Target: Inovirus Gp2 family protein from Yersiniaceae (possibly one domain of it): MERLNEKLTDAQLIHRELQSAIDHYPRLAAFRFSLRQPDVDALRLPEETVVQFIHALQQMTHRYIEIRQSEGKAAPPTMLRVLWGMGTSRDIQVILMLNLSTFCCRQQQEGAETVLALIRQAWTATCRDTSFTTEPQVFFPSEPCVLACRTIPAKLTAQHEVLRNIARQLPAPVAFYRSNV
Starting binder, a nanobody: QVQLQESGGGLVQPGGSLRLSCAASGFTSSLRVMGWFRQAPGKEREFVAASLRRPSITNYADSVKGRFTISTDNAKNTVYLQMNSLNSGDTAVYYCAATRRMILGYFDPEDFDYWGQGTQVTVSS

The two are predicted to dock like this:
Amino acid sequence: MERLNEKLTDAQLIHRELQSAIDHYPRLAAFRFSLRQPDVDALRLPEETVVQFIHALQQMTHRYIEIRQSEGKAAPPTMLRVLWGMGTSRDIQVILMLNLSTFCCRQQQEGAETVLALIRQAWTATCRDTSFTTEPQVFFPSEPCVLACRTIPAKLTAQHEVLRNIARQLPAPVAFYRSNV
Amino acid sequence: QVQLQESGGGLVQPGGSLRLSCAASGFTSSLRVMGWFRQAPGKEREFVAASLRRPSITNYADSVKGRFTISTDNAKNTVYLQMNSLNSGDTAVYYCAATRRMILGYFDPEDFDYWGQGTQVTVSS
């Protein structure tokens, strides 16, 4: 019976990827959002779209790091780790995990706002090739950023559970993308 | 079960070309990704290239971009690795790998469920 194996496979992927991300970065941030494709791209596959989005985001992250470092500010590199599932209409449900320290400011909110802006810019760039007037949209929940920080061990177990619960809500089948550093 | 059989390895001079093939047999209809890893003596197995089967989406390790091309023949359940501009750093045992999981981007060996036996590629002056 393959249906039980497929469900356990997604759960194993989610667990492994979340744990790997937490282990890799002492201050992990996870961002939840939905990407709405323009209507004209009905034949465009979501796998291709996600790859293009992540490449655009990588380029923008690289530029952000370069600018910060040229100003003498800390901006360590980050791998982009993405869990995603297809929505039923046009929406791609996404959890993006990255090194919070790359974008760390005096307050975590400023870093999070920077990432949200880059997500919007990357999605706009990804959708630029369409010949129609429907604007690309990114939808964020009220609290799009969830933390998992090994540097605050008292909170880590609860933060990890929040991430697991959020990731389990992704529409099946769940896929993942891991960028190069 | 799924069995992977590599072929096409051998000895080649620097700057030369070689084409590897990997045929999958058994319960192949659920395979999502096929790709290649390599292992030089005394080193860990490293990612070379992989392709999602439907749609065809490819990814490459930085060390081989522009020199290697992965392609697939889904009707034959076969993946190919065209290796051009070979240098001594490409000497390794090359392994075909496959998984039923939907994985994109960069890969670790743990992402793959099925492995071939390996084929030796040697680049010597």

Every structure and every effect on binding described here was computed by a structure prediction model, not measured in a laboratory.

## Glutamate 110 to aspartate

Q: Would you expect the mutation of the binder's glutamate 110 to aspartate, in the third binding loop (CDR3), to loosen its hold on the target? (Binder and target residues are each counted sequentially along their own chain.)

A: No, the hold is predicted to be about the same, so the starting design remains the best design so far. Glu110 makes a hydrogen bond from its backbone to the target's Arg16; Asp110 keeps only a faint contact there. Elsewhere, the binder's Asp108 loses its salt bridge with the target's Arg178. Aspartate is shorter but equally negative, which may be why little changes.

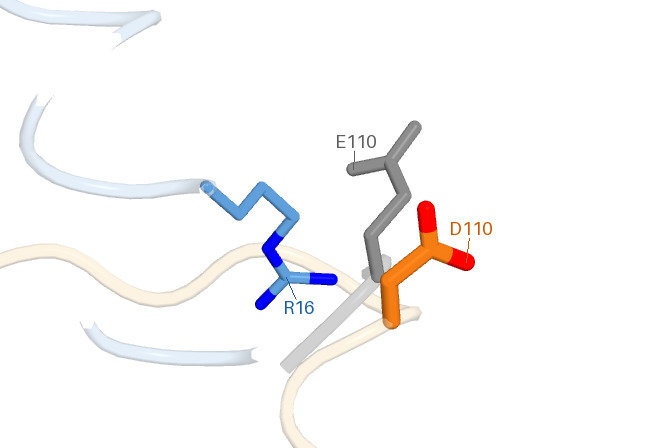
Binder glutamate 110 to aspartate, with the old side chain in gray, the new one in orange and the target's Arg16 in blue. Only one of the repeated predictions is pictured each time, with dashes for its possible hydrogen bonds; the description keeps to bonds found in a majority of the models.

## Tyrosine 106 to serine, phenylalanine 107 to tyrosine

Q: If the variant carrying tyrosine 106 to serine and phenylalanine 107 to tyrosine, both in CDR3, were made, would it lose grip on the target?

A: No, its grip is predicted to tighten, and this becomes the best design so far. Tyr106 rests against the target's Asn180 and makes backbone hydrogen bonds with Arg178. Ser106 gives up the Asn180 contact, keeps those bonds and adds one from its side chain to Arg178's backbone. Residue 107 brushes Arg178 before and after. Serine's small, polar side chain may suit this spot, but the two mutations are not separated.

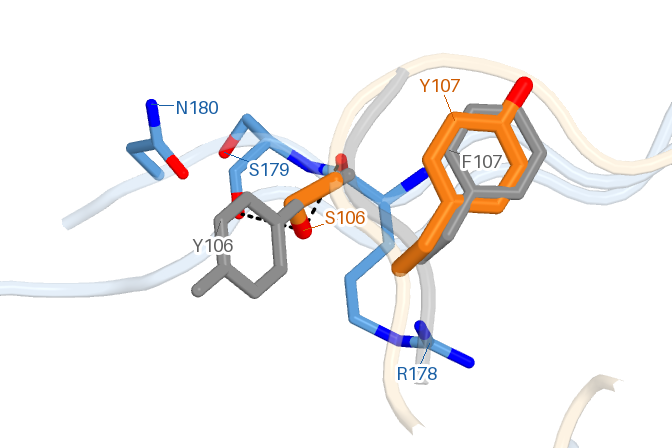
Binder tyrosine 106 to serine and phenylalanine 107 to tyrosine, near the target's Arg178, Ser179 and Asn180.

## Leucine 104 to methionine

Q: Should leucine 104 to methionine, in the middle of CDR3, be avoided?

A: No, it is predicted to boost binding, and it is carried forward as the best design so far. Leu104 lies against the target's Tyr177, while its backbone pairs with Phe176 and Arg178. Met104 keeps all of this and also reaches the target's Glu47 and Trp84. Methionine's longer, flexible, greasy side chain probably accounts for the extra contact.

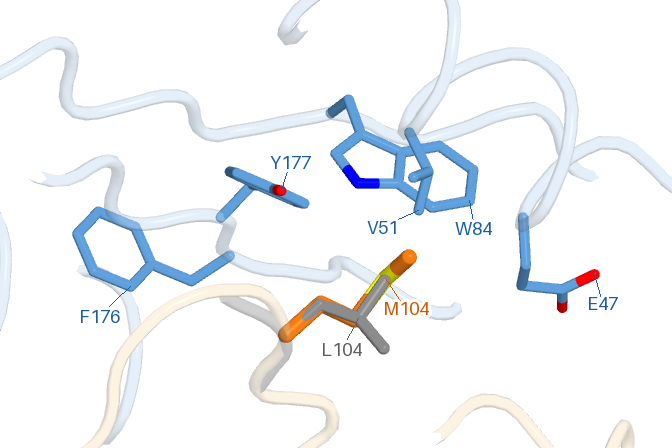
Binder leucine 104 to methionine, with the target's Glu47, Val51, Trp84, Phe176 and Tyr177.

## Leucine 52 to lysine, arginine 101 to leucine

Q: Categorise leucine 52 to lysine, in the second binding loop (CDR2), together with arginine 101 to leucine, in CDR3: affinity-enhancing, affinity-reducing or affinity-neutral?

A: Affinity-reducing, by a large predicted margin; the best design so far stands. Leu52 sits against the target's Glu47, but Lys52 finds no lasting contact. Arg101 lies along the target's Leu13, close to the like-charged Arg16; Leu101 instead meets Phe176, Tyr177 and Arg178 in a different pose. Losing arginine's charge and polarity may help displace the loop, though either mutation could be responsible.

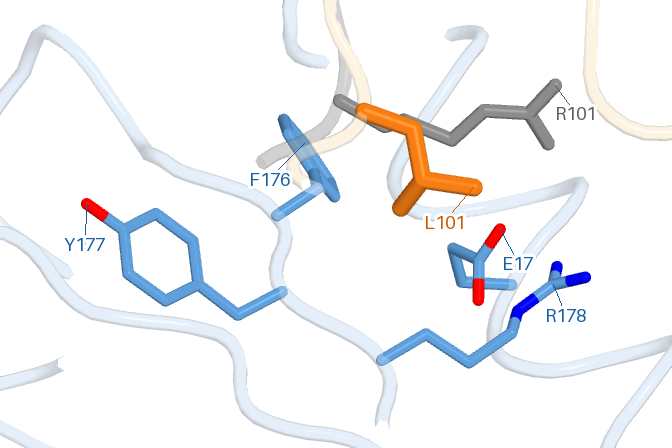
Binder arginine 101 to leucine, with the old binder laid onto the new pose and the target's Glu17, Phe176, Tyr177 and Arg178.

## Isoleucine 57 to proline, isoleucine 103 to leucine

Q: Would you expect isoleucine 57 to proline, in CDR2, with isoleucine 103 to leucine, in CDR3, to loosen this binder's hold on the target?

A: Yes, it is predicted to loosen greatly, and the best design so far is unchanged. Ile57 nestles against the target's Glu47, Glu48 and Val51, while Ile103 only grazes Leu13 and Phe176. The model cannot place the variant reliably, so its new contacts cannot be read. Proline's rigidity may disturb CDR2, but the pair leaves the cause open.

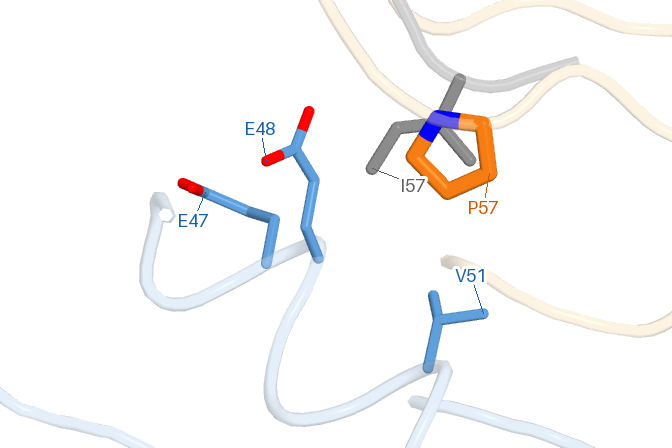
Binder isoleucine 57 to proline, with the variant laid onto the earlier design's pose and the target's Glu47, Glu48 and Val51.

## Arginine 101 to lysine

Q: If the arginine 101 to lysine variant were made, changing one positive CDR3 residue for another, would it lose grip on the target?

A: No, its grip is predicted to stay about the same, and the best design so far is kept. Arg101 rests on the target's Leu13; Lys101 does too, and adds Thr9. Both sit near the target's Arg16, a like charge. The shared positive charge and long side chain plausibly make the two interchangeable.

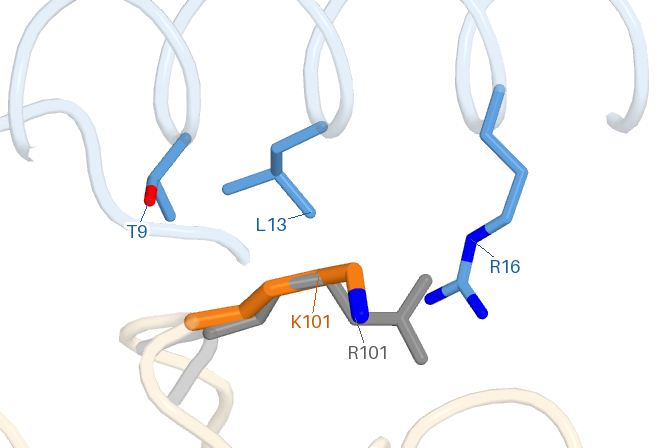
Binder arginine 101 to lysine, with the target's Thr9, Leu13 and Arg16.

## Aspartate 111 to glutamate

Q: Should aspartate 111 to glutamate, near the end of CDR3, be avoided?

A: Yes, predicted binding drops sharply, so the best design so far holds its place. Asp111 forms a salt bridge with the target's Arg178, despite the like-charged Glu17 nearby. Glu111 still makes the salt bridge, but the binder sits in a different pose. The listed contacts don't explain the size of the loss; glutamate's extra length may be poorly tolerated.

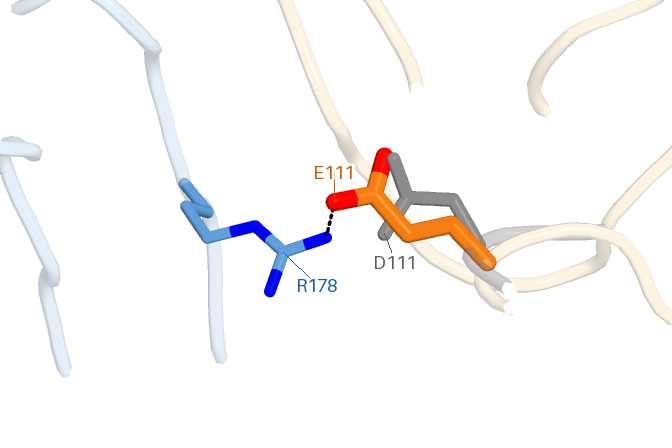
Binder aspartate 111 to glutamate, with the old binder laid onto the new pose and the target's Arg178.

## Glycine 105 to serine

Q: Categorise glycine 105 to serine, in CDR3: affinity-enhancing, affinity-reducing or affinity-neutral?

A: Affinity-reducing, with a large predicted loss; the best design so far stays. Gly105 lightly touches the target's Tyr177 and Arg178. Ser105 gains a side-chain hydrogen bond to Arg178's backbone and rests on Ser179 and Asn180, yet the pose is different. Even a small added side chain may not fit the original arrangement, whatever contacts it gains.

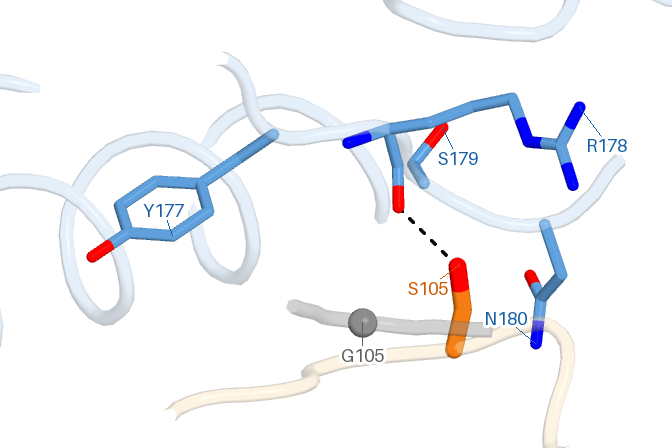
Binder glycine 105 to serine, with the target's Tyr177, Arg178, Ser179 and Asn180.

## Aspartate 111 to leucine

Q: Would you expect aspartate 111 to leucine, at the same CDR3 position as the earlier glutamate, to loosen this binder's hold on the target?

A: Yes, it is predicted to loosen greatly, and the best design so far remains. The salt bridge with the target's Arg178 disappears, and Leu111 lies against Leu13 instead. Ser106 also loses its backbone hydrogen bond to Arg178. A new salt bridge between the binder's Arg32 and the target's Glu47 does not compensate. Uncharged leucine cannot pair with arginine, a likely part of the loss.

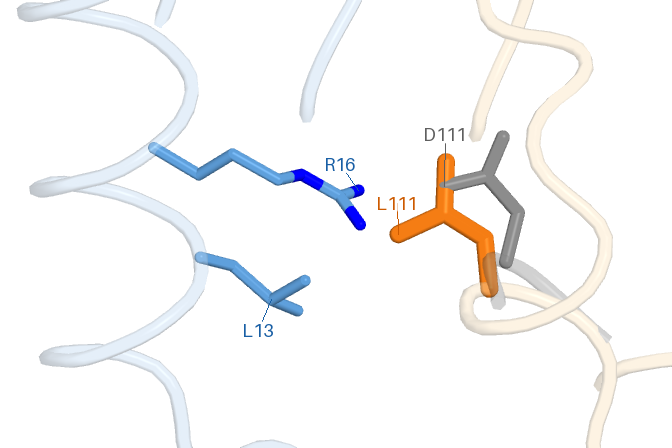
Binder aspartate 111 to leucine, with the old binder laid onto the new pose and the target's Leu13 and Arg16.

## Arginine 100 to glutamine

Q: If the arginine 100 to glutamine variant were made, early in CDR3, would it lose grip on the target?

A: Yes, its grip is predicted to loosen, and the best design so far is retained. Arg100 makes only slight contact with the target's Thr9, and Gln100 only slight contact with Lys7. Met104, meanwhile, loses its contact with Glu47. The mutation removes a positive charge, but these contacts don't show clearly why that should matter.

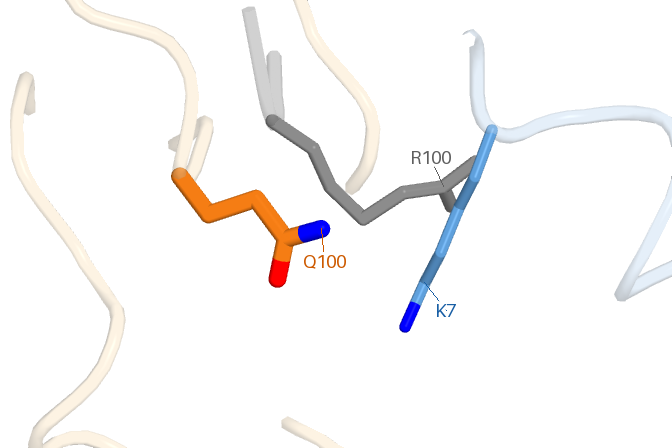
Binder arginine 100 to glutamine, with the target's Lys7.

## Arginine 100 to isoleucine, serine 106 to proline

Q: Should arginine 100 to isoleucine and serine 106 to proline, both in CDR3, be avoided together?

A: Yes, predicted binding drops, and the best design so far carries on. Ile100 settles on the target's Asn5. Pro106 loses the hydrogen bonds Ser106 made with Arg178, and instead contacts Asn180, including through a backbone hydrogen bond. The pose differs too. Proline lacks serine's hydroxyl, which may contribute, but the pair cannot be untangled.

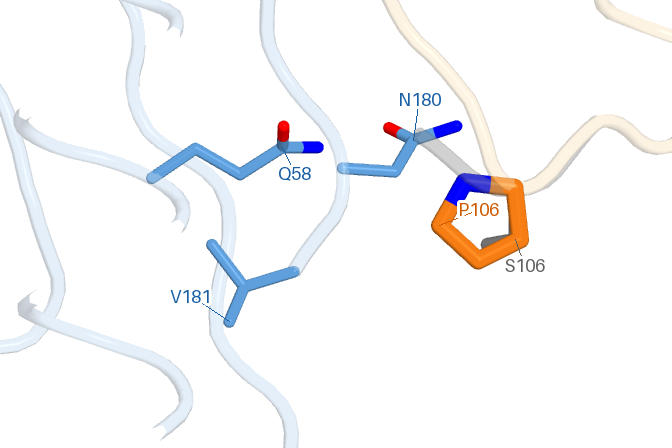
Binder serine 106 to proline, with the old binder laid onto the new pose and the target's Gln58, Asn180 and Val181.

## Proline 55 to leucine, isoleucine 57 to glycine

Q: Categorise proline 55 to leucine with isoleucine 57 to glycine, both in CDR2: affinity-enhancing, affinity-reducing or affinity-neutral?

A: Affinity-reducing, again by a large predicted margin; the best design so far is untouched. Leu55 keeps proline's contacts with the target's Leu45 and Glu47. Gly57, however, has no lasting contact where Ile57 met Glu47, Glu48 and Val51. Leu52 and Met104 also leave Glu47. Glycine has no side chain to fill the space, a plausible cause, though the mutations came together.

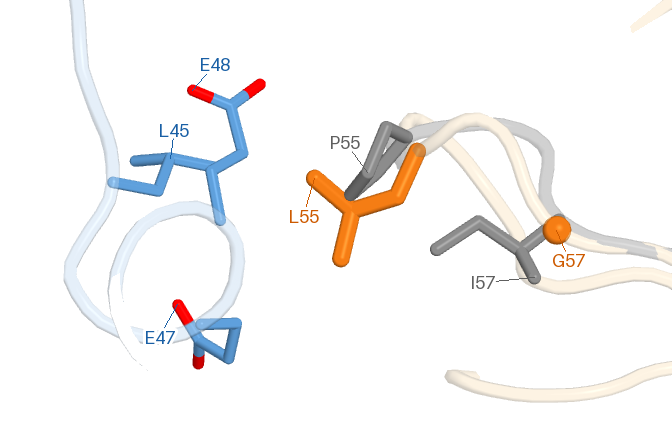
Binder proline 55 to leucine and isoleucine 57 to glycine, with the old binder laid onto the new pose and the target's Leu45, Glu47 and Glu48.

## Glycine 105 to phenylalanine

Q: Would you expect glycine 105 to phenylalanine, in CDR3, to loosen this binder's hold on the target?

A: Yes, it is predicted to loosen greatly, leaving the best design so far in place. Gly105 has just a light touch on the target's Tyr177 and Arg178. With Phe105 the model finds no placement it trusts, so no new contacts can be described. A large aromatic ring probably has too little room here.

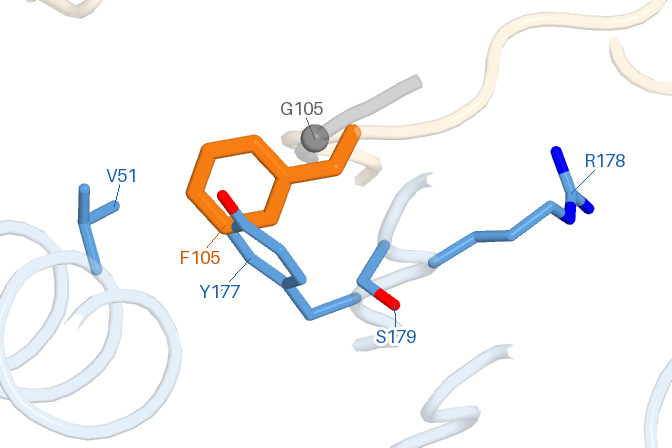
Binder glycine 105 to phenylalanine, with the variant laid onto the earlier design's pose and the target's Val51, Tyr177, Arg178 and Ser179.

## Isoleucine 57 to threonine, aspartate 111 to serine

Q: If the variant with isoleucine 57 to threonine, in CDR2, and aspartate 111 to serine, in CDR3, were made, would it lose grip on the target?

A: Yes, its grip is predicted to loosen greatly, and the best design so far is kept. Ile57 covers the target's Glu47, Glu48 and Val51; Asp111 pairs with Arg178. The variant's position is too uncertain to read its contacts. Serine lacks the charge for a salt bridge, and threonine is less greasy than isoleucine; either could matter.

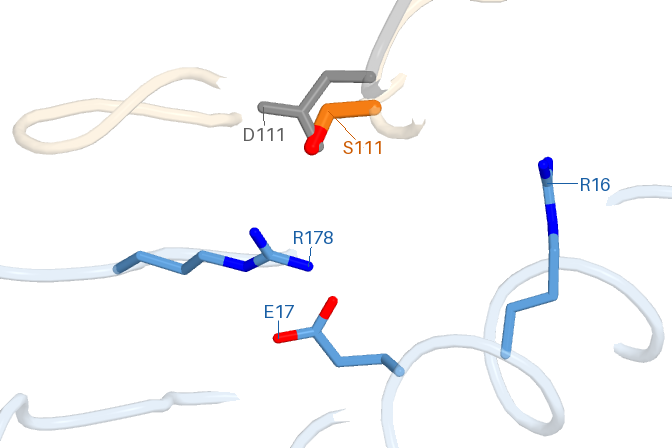
Binder aspartate 111 to serine, with the target's Arg16, Glu17 and Arg178.

## Isoleucine 57 to leucine, isoleucine 103 to phenylalanine

Q: Should isoleucine 57 to leucine, in CDR2, and isoleucine 103 to phenylalanine, in CDR3, be avoided?

A: Not necessarily; the pair is predicted to be roughly neutral, and the best design so far does not change. Leu57 keeps isoleucine's contacts with the target's Glu47, Glu48 and Val51. Phe103 presses more firmly on Leu13 and Phe176. The pose shifts: Pro55 loses Leu45 and Glu47, while Ser56 gains a hydrogen bond to Glu48. Similar greasy side chains, with gains offsetting losses, may explain the balance.

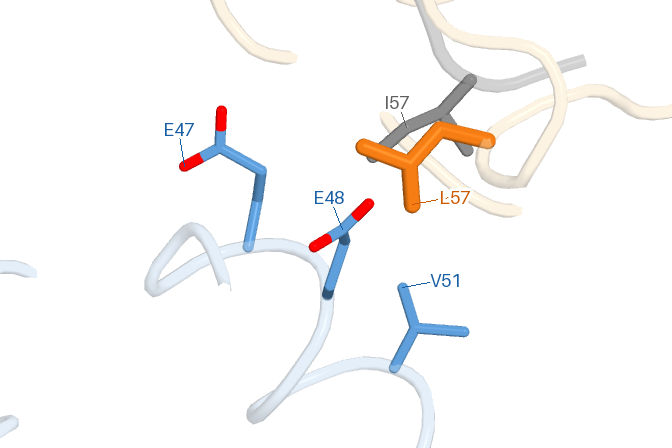
Binder isoleucine 57 to leucine, with the target's Glu47, Glu48 and Val51.

## Arginine 54 to tyrosine, aspartate 108 to glutamate

Q: Categorise arginine 54 to tyrosine, in CDR2, with aspartate 108 to glutamate, in CDR3: affinity-enhancing, affinity-reducing or affinity-neutral?

A: Affinity-enhancing, as predicted, and the pair becomes the best design so far. Arg54 has no lasting contact; Tyr54 lightly meets the target's Leu45 and Glu47. Asp108 has a salt bridge with Arg178, whereas Glu108 lies against that arginine without a listed salt bridge. Removing a positive charge that made no contact may cost little, but the contacts don't settle which mutation helps.

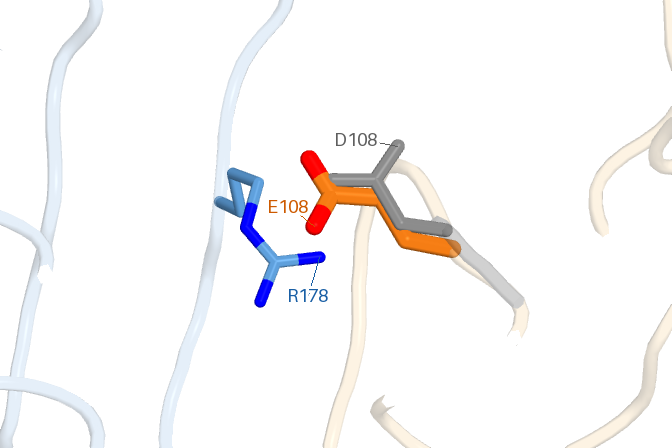
Binder aspartate 108 to glutamate, with the target's Arg178.

## Isoleucine 57 to tyrosine, glutamate 110 to aspartate

Q: Would you expect isoleucine 57 to tyrosine, in CDR2, with glutamate 110 to aspartate, in CDR3, to loosen this binder's hold on the target?

A: Yes, it is predicted to loosen, and the best design so far stays ahead. Tyr57 keeps the target's Val51 but loses Glu47 and Glu48. Asp110 preserves the backbone hydrogen bond to Arg16, while Ile103 loses Leu13. Tyrosine's bulky ring may fit less well than isoleucine, though this pair alone cannot prove it.

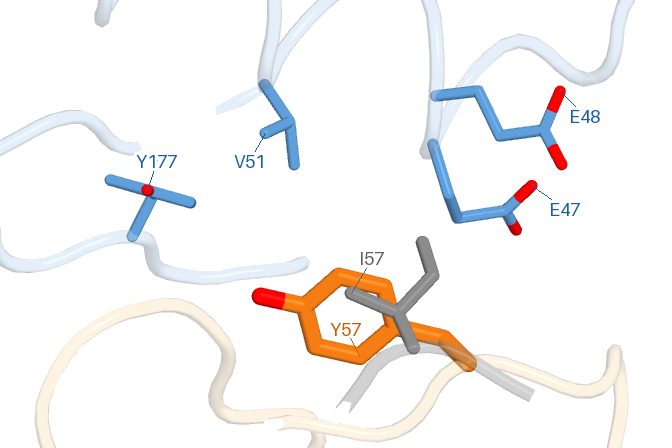
Binder isoleucine 57 to tyrosine, with the target's Glu47, Glu48, Val51 and Tyr177.

## Isoleucine 57 to tyrosine alone

Q: If the isoleucine 57 to tyrosine variant were made, with glutamate 110 left as it is, would it lose grip on the target?

A: Yes, its grip is predicted to loosen, so the best design so far is not replaced. Tyr57 again keeps only Val51, losing Glu47 and Glu48. Leu52 also leaves Glu47, and Met104 leaves Trp84. The tyrosine is therefore enough by itself to weaken the predicted hold, probably because its larger, more polar side chain sits less well here.

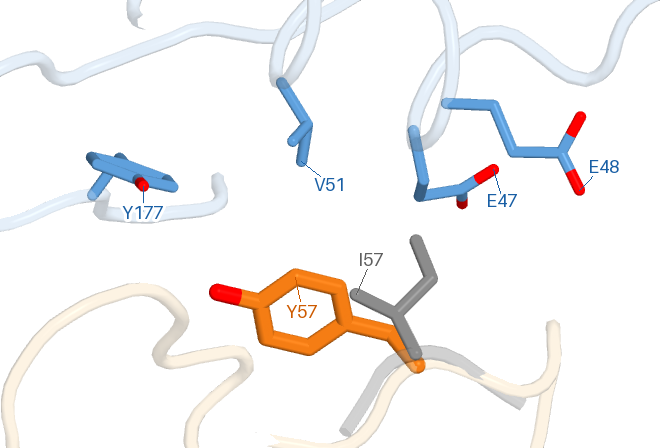
Binder isoleucine 57 to tyrosine as a single mutation, with the target's Glu47, Glu48, Val51 and Tyr177.

## The overall best design

The best design overall combines arginine 54 to tyrosine, leucine 104 to methionine, tyrosine 106 to serine, phenylalanine 107 to tyrosine and aspartate 108 to glutamate. Its predicted binding is far better than the starting design's.

Final binder: QVQLQESGGGLVQPGGSLRLSCAASGFTSSLRVMGWFRQAPGKEREFVAASLRYPSITNYADSVKGRFTISTDNAKNTVYLQMNSLNSGDTAVYYCAATRRMIMGSYEPEDFDYWGQGTQVTVSS

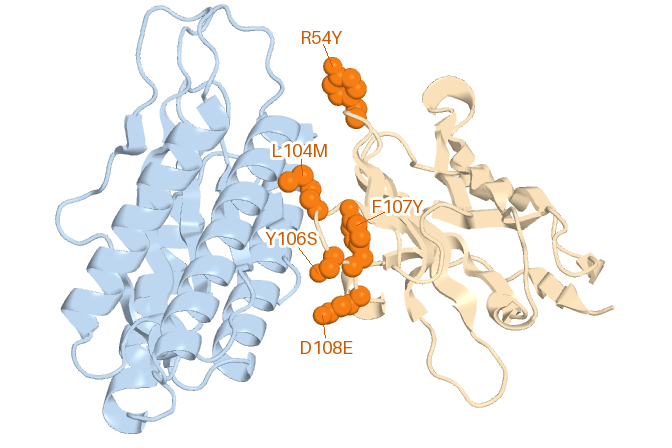
The whole final complex, with the target in pale blue, the binder in pale orange and the side chains that differ from the start as orange spheres.

## What this target wants from a binder

The predictions favor a CDR2 that lays compact, greasy side chains against the target's Leu45, Glu47, Glu48 and Val51. Position 57 is central: isoleucine serves well and leucine seems acceptable, while tyrosine weakens the hold. Proline, glycine and threonine appeared there only in losing pairs, so their own effects are less certain. Leu52 and Pro55 support this patch.

In CDR3, the backbones of Met102, residue 104 and residue 106 pair with the target's Phe176 and Arg178. Methionine is favored at 104 for its reach, and small, polar serine looks suitable at 106, though it arrived with another mutation. Glycine 105 should stay: both replacements fared far worse.

Charge needs precision. Aspartate 111 pairs with the target's Arg178, and every replacement tried there came with a large predicted loss, even glutamate. Position 110 tolerates glutamate or aspartate, and position 101 accepts arginine or lysine. Arginine 100 is best kept, although its contacts don't show why. Above all, the predictions advise against swaps that shift the whole binder: new contacts do not guarantee a better hold.